Student: The target is a Myxococcus VWFA domain-containing protein: MRRVAVVAFLALLFVDCRDERLVPSLPPGFHVDTYAQRSASAVDVLWVVDDSASMAPRQESLARNFQAFISLFREGRIDYRMGVATTDTFARPGELVGTPRVLRPDTPGLEQAFADSVRVGTGGSAYETGLEAASQVLERLARENAPVLEARASCVSSCATDACREACRATHAVEFLRPEAWLYLAFVTDEDDRSPHDVRMYWREFSRAKGLGNDGTVLASAIIGDVPANGCGAEPGARYAELVSLMGGELGSICDEDFAETLRTLATSAVGLRRSFALARVPREDSLRVRVRHACGTPESSLRACGSVDRAACEGQSAEALEVVCVPEVGGEHGWVYQPERGTVFFAGDSVPGLGSRVELEYVEAGS

The starting design is an 80-residue minibinder: MSERLKKDLKNYKEFIKHLDKKQGKFYFERFKREYRELKREYDEYGPYDKQWDEEDLELFYIAAAILKELFGLEDDDGFF

Modelled complex:
Amino acid sequence: MRRVAVVAFLALLFVDCRDERLVPSLPPGFHVDTYAQRSASAVDVLWVVDDSASMAPRQESLARNFQAFISLFREGRIDYRMGVATTDTFARPGELVGTPRVLRPDTPGLEQAFADSVRVGTGGSAYETGLEAASQVLERLARENAPVLEARASCVSSCATDACREACRATHAVEFLRPEAWLYLAFVTDEDDRSPHDVRMYWREFSRAKGLGNDGTVLASAIIGDVPANGCGAEPGARYAELVSLMGGELGSICDEDFAETLRTLATSAVGLRRSFALARVPREDSLRVRVRHACGTPESSLRACGSVDRAACEGQSAEALEVVCVPEVGGEHGWVYQPERGTVFFAGDSVPGLGSRVELEYVEAGS
Amino acid sequence: MSERLKKDLKNYKEFIKHLDKKQGKFYFERFKREYRELKREYDEYGPYDKQWDEEDLELFYIAAAILKELFGLEDDDGFF
């Protein structure tokens, strides 16, 4: 019996040795960094809408294009809140307008409530101070929220379990400017900002709205007069453009006849889709390759920024399998670039990886 | 005075022309509060950008002083 067992055991060893030769060698220093594309789970959107006489058609364009903005939030099942303020800091300092003041996914008649809220009227001050208006709203909300958040902190500090901490956060909830949510500022105006402080003062204030070290969860975007001017009668929104440049949001043109595409672009940044992906190591730049894997059910319209698309591995796979291989374009309005000063790959425009996709960064480490 | 502070004061002086006394009081209290908050952070944690933060402190102080003078406001809390 022992000798028969030994012979059978040796035969199994020969089979095992035969299969080890199938694994390919990788170059020294080769890496693949892999990232799941995610959205924020919660977002607070503050709209700051110009209430000057010329803004009526633009308020209407914003009002009727709610679906263009909100569709990506719904796809991501994001817990969103929306508030609206005007650019007039003199009549309603720090106020959210509309009824209800804060819009939610479960707000009755949500599309109409949004439309009514962004129709802020055209009787505002001649001095449009959108940055100051946003500042006053955030200051007021921070002050109003403080006692609730102090009670939350006290509640959480007495907890021994995560379930207890979660209950504390639910019990001591704030309606808007939530600690757990991203903050997205959206300015909509046909005049430049006349606020009393340097743009960098507002940038510092807004970047710190979620506490020190959380500036990555605050963004600002604007729909403004083109910089430089392109002749649609809007004043160039240079101060808003400077803020957006500092905060990493999107710019749209107030001169567009319809805001549908602009609002889709703003929604991408508003839902907190990652546009920058850090490399774990310093790459040889000429070795860097970028792939984005999409679900097999992904429509061709979502792949327009791909330089090449390979669907071959989707044969026989579920619609959810991540086997559509997109190789995005390098550079341009809808491609990727490497940013050596940050050690990141940055995606622009339509190249931003969609929800649920997988980003793959392949490279050889420098000095290897 | 830096070029930044000159520009900010020019913009501020234009802004205050649009205020009534009630609004002047509101911004007077706000600029004093902004000064105190930034000063506390500066002293406790150090400046974010030393030149920039010191210019902001100067701006808030001057802004509060201009509003006090223009609207005849009281220095009830001894800010000056």

What is the site like?

Tutor: The target offers loops bearing F90, Y127, P196 and H197, an acidic helical patch around E132 and E139, and a helical stretch where M201 and W203 lie among arginines. All structures and outcomes here are computed, judged at the predicted interface rather than measured. Each trial changes the best design so far, the parent sequence.

Student: In binder helix 2, R30 forms salt bridges with target E132 and E139 and hydrogen-bonds to S135. How does R30I affect recognition?

Tutor: Predicted recognition suffers greatly, and no reliable pose emerges. Isoleucine probably leaves the acidic patch without a charged partner.

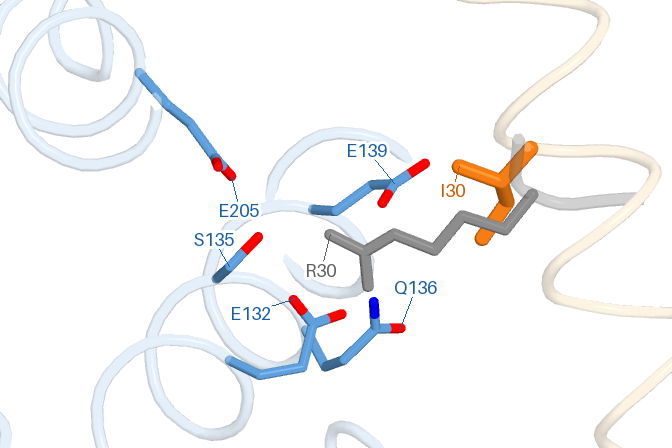
R30I beside target E132, S135 and E139, with the old side chain gray, the new one orange and target residues blue. Throughout, dashed lines are the polar contacts of just the one model drawn; the discussion ignores those that don't recur across predictions.

Student: L38, in helix 2, only grazes target R204. Is the binder worse after L38V?

Tutor: No, it is predicted to bind about the same, so the parent sequence stays. V38 makes no lasting contact, but there was apparently little to lose.

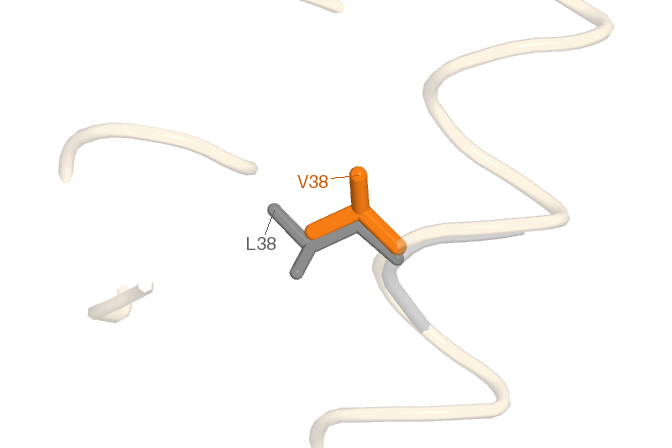
L38V, with the old binder overlaid on the new pose.

Student: Binder Q23 rests on target F90 and hydrogen-bonds to its backbone, while binder D56 pairs with target R204. Do Q23P and D56Q tighten or loosen binding?

Tutor: Neither, in the prediction, and they are not kept. P23 loses its contacts and Q56 only brushes target R204. The pose shifts, and a new salt bridge from binder R4 to target E242 may compensate.

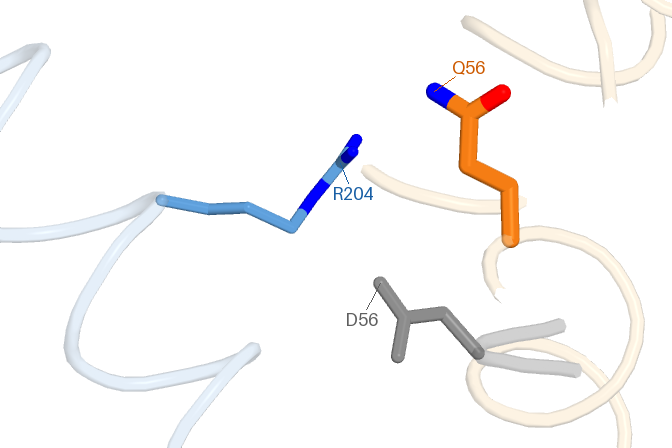
D56Q near target R204, with the old binder overlaid on the new pose.

Student: F15, in helix 1, sits against target F90, T129 and P196, and binder E41 pairs with target R208. What do F15L and E41Y do to recognition?

Tutor: It is predicted to suffer badly, with no dependable pose. Leucine may underfill the space between the target's loops, and tyrosine cannot keep the salt bridge. Either could be responsible.

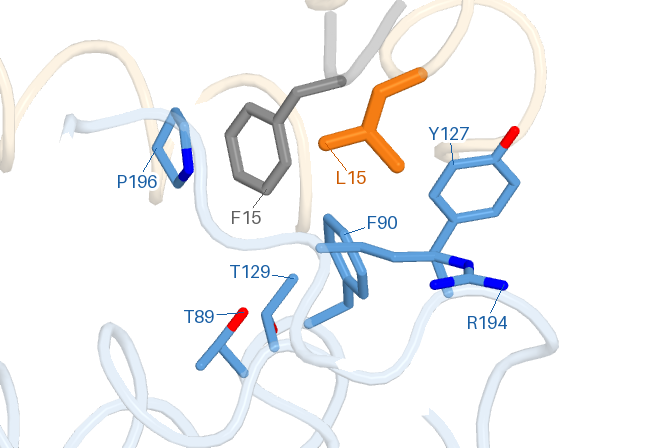
F15L overlaid on the earlier pose, among target F90, Y127, T129 and P196.

Student: Binder loop residue L19 touches target F90, and binder R33 pairs with target E139 near R143. Is binding worse after L19E and R33Y?

Tutor: Yes, it is modelled as far worse, and the binder cannot be placed with confidence. A charge beside an aromatic ring and a lost salt bridge are both plausible causes.

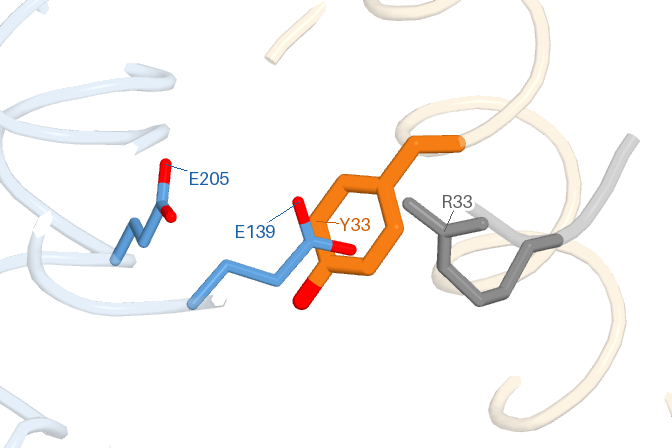
R33Y overlaid on the earlier pose, near target E139 and E205.

Student: Binder Y27 lies against target E132 and hydrogen-bonds to Q136, while F60, in helix 3, touches target M201. Is binding tighter or looser with Y27F and F60W?

Tutor: Looser, by prediction. F27 still touches target E132, and W60 reaches both H197 and M201. Losing the tyrosine's hydrogen bond may outweigh the added packing, though the bulkier tryptophan could also be at fault.

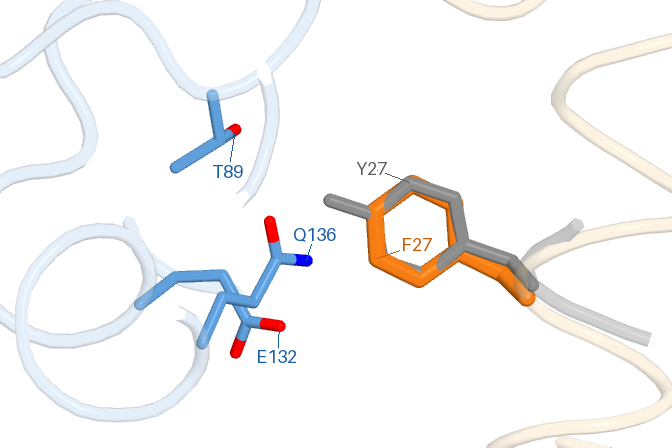
Y27F beside target T89, E132 and Q136.

Student: Binder F31 leans on target H197, and binder L38 skims target R204. How does recognition respond to F31Q and L38W?

Tutor: It looks essentially the same in the model, so neither is kept. Q31 scarcely reaches target H197, while W38 settles against R204. The loss and gain may cancel.

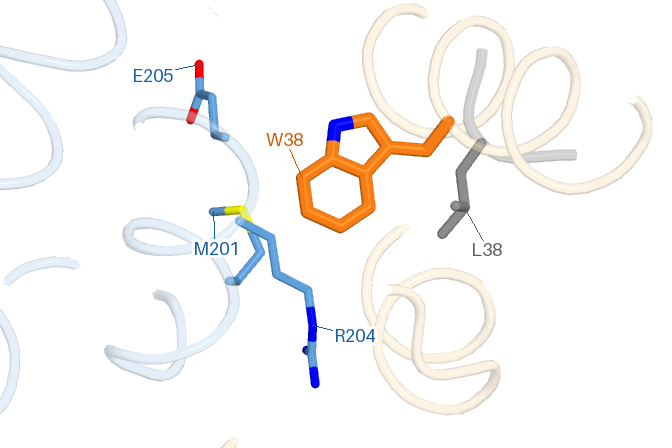
L38W near target M201, R204 and E205.

Student: Binder Q23 holds target F90, and binder E34 lightly touches target H197. Do Q23R and E34D make a worse binder?

Tutor: Yes, predicted binding is far worse, with no trustworthy pose. Since proline was tolerated at 23, arginine's size or charge seems a likelier problem than a lost hydrogen bond. The shorter D34 may also contribute.

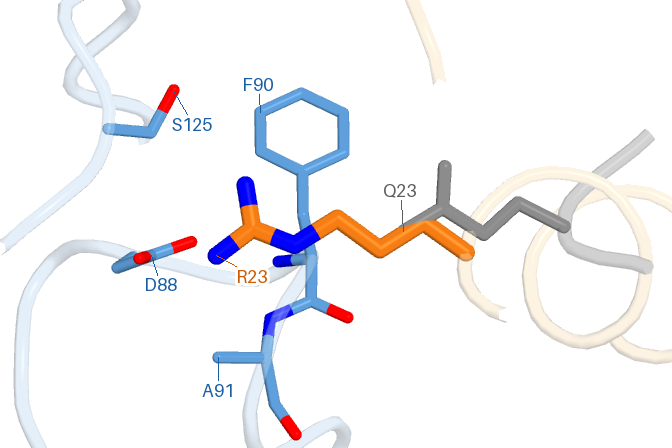
Q23R overlaid on the earlier pose, near target D88, F90 and A91.

Student: Binder Y12 just reaches target P196, and binder Q23 again starts on target F90. Do Y12V and Q23W bind more tightly or more loosely?

Tutor: Much more loosely, the prediction says, and no convincing pose appears. Tryptophan may crowd the target loop, or valine may support helix 1 poorly.

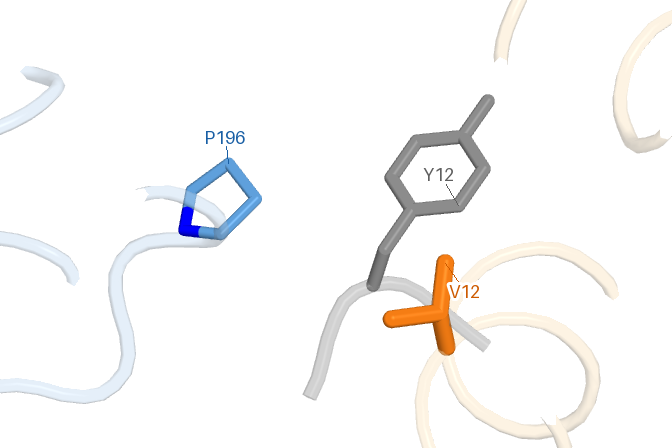
Y12V overlaid on the earlier pose, beside target P196.

Student: H18, in helix 1, lies against target F90 and Y127. What is the effect of H18Q on recognition?

Tutor: Predicted recognition improves greatly, and this becomes the parent sequence. Q18 touches the same rings, so its contacts alone do not explain the gain. Flexible glutamine may let the binder seat better: binder R4 now pairs with target E242, binder R30 meets target Q136, and binder F31 meets target P196.

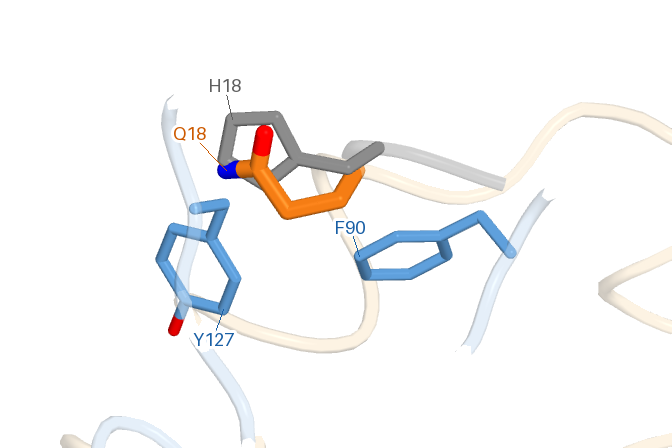
H18Q beside target F90 and Y127.

Student: Binder Y12 now rests on target P196 and H197, hydrogen-bonding to the latter. Binder Y27 touches target E132 and hydrogen-bonds to T89 and Q136. Is binding worse after Y12S and Y27L?

Tutor: Yes, it is computed to be far worse, without a reliable pose. Serine probably lacks the reach, and leucine has no hydroxyl, though their separate costs are unknown.

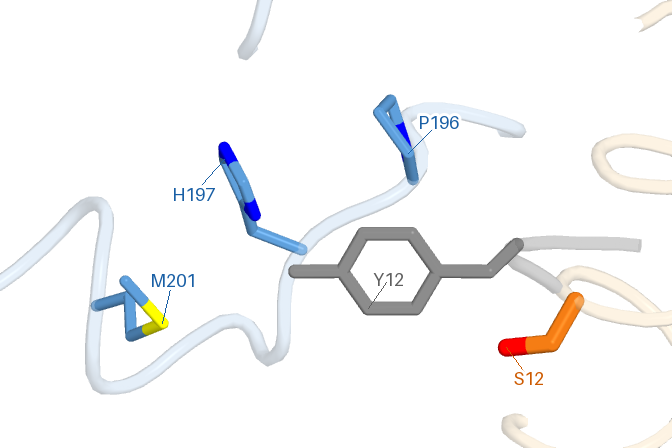
Y12S overlaid on the earlier pose, near target P196, H197 and M201.

Student: In helix 1, R4 pairs with target D198 and E242 but lies against R200, while N11 grazes target Y127, S195, P196 and R239. Do R4K and N11R tighten or loosen binding?

Tutor: They are predicted to tighten it, and both join the parent sequence. K4 loses the salt bridges and stays near target R200. R11 hydrogen-bonds to the backbone of target P196 and packs against P196 and R239. Its longer reach may outweigh the nearby positive charge, but neither change is tested alone.

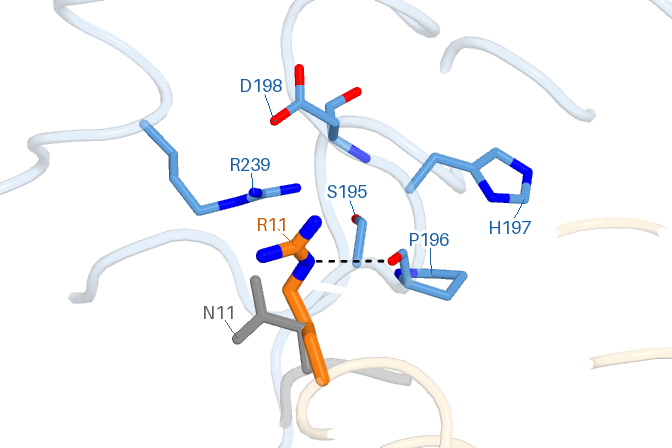
N11R near target S195, P196 and R239.

Student: Binder E37 hardly contacts target R204. Binder Q51 touches target W203 and R204 and hydrogen-bonds to R208 and, through its backbone, R200. How do E37D and Q51Y affect recognition?

Tutor: Predicted recognition is essentially unchanged, so neither is carried forward. D37 gains a salt bridge with target R204, while Y51 lies against W203, R204 and S207 without the old hydrogen bonds. It may be an even trade.

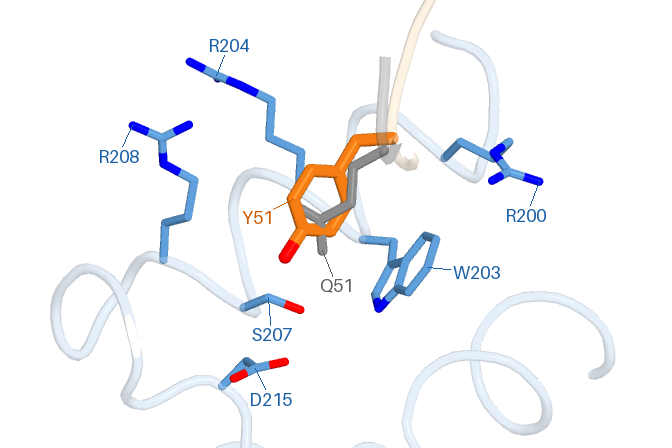
Q51Y beside target W203, R204 and S207.

Student: Binder E34 now packs against and hydrogen-bonds to target H197, close to E205. Binder D56 pairs with target R200 and touches M201. Is the binder worse after E34Q and D56Q?

Tutor: No, it is predicted to bind better, and both are kept. Q34 retains the hydrogen bond, probably with less repulsion from target E205. Q56 still touches target M201, and binder D49 takes over the salt bridge to target R200. The credit cannot be divided between the changes.

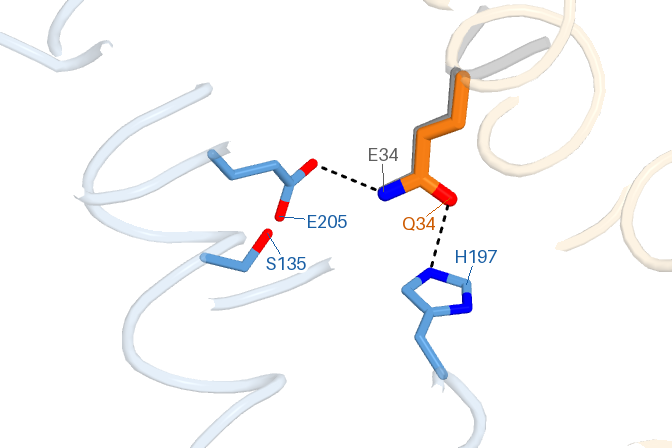
E34Q near target S135, H197 and E205.

Student: Which design is best overall?

Tutor: The one carrying R4K, N11R, H18Q, E34Q and D56Q, which ranks far above the start and has a confidently predicted interface: MSEKLKKDLKRYKEFIKQLDKKQGKFYFERFKRQYRELKREYDEYGPYDKQWDEEQLELFYIAAAILKELFGLEDDDGFF

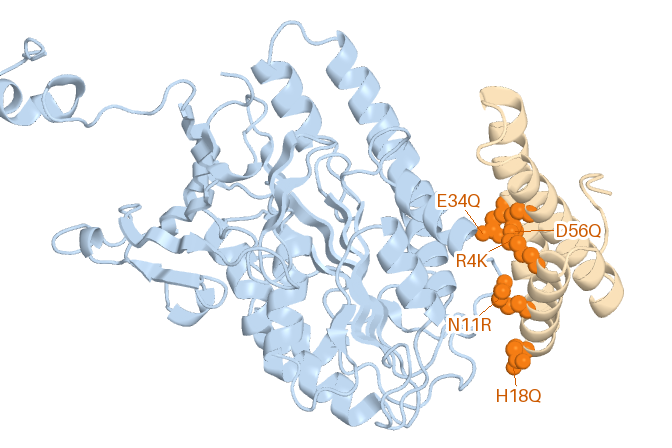
The final complex, with the target pale blue, the binder pale orange and side chains that differ from the start as orange spheres.

Student: What does this target want from a binder?

Tutor: The clearest predictions, from single changes, favor glutamine at binder position 18 against target F90 and Y127, and arginine at 30 facing target E132 and E139.

Paired changes suggest the rest. On the binder, the predictions favor aromatic Y12 and F15 and nonpolar L19 against the target's loops, hydrogen-bonding Y27, and R33 and E41 as salt-bridge partners. They also favor arginine at 11 together with lysine at 4, and neutral glutamines at 34 and 56. Position 38 appears tolerant.

They argue against removing the positive charge opposite the acidic patch and, less certainly, against shrinking the aromatic residues at 12, 15 and 27 or placing bulky or charged side chains at 19 and 23, beside target F90.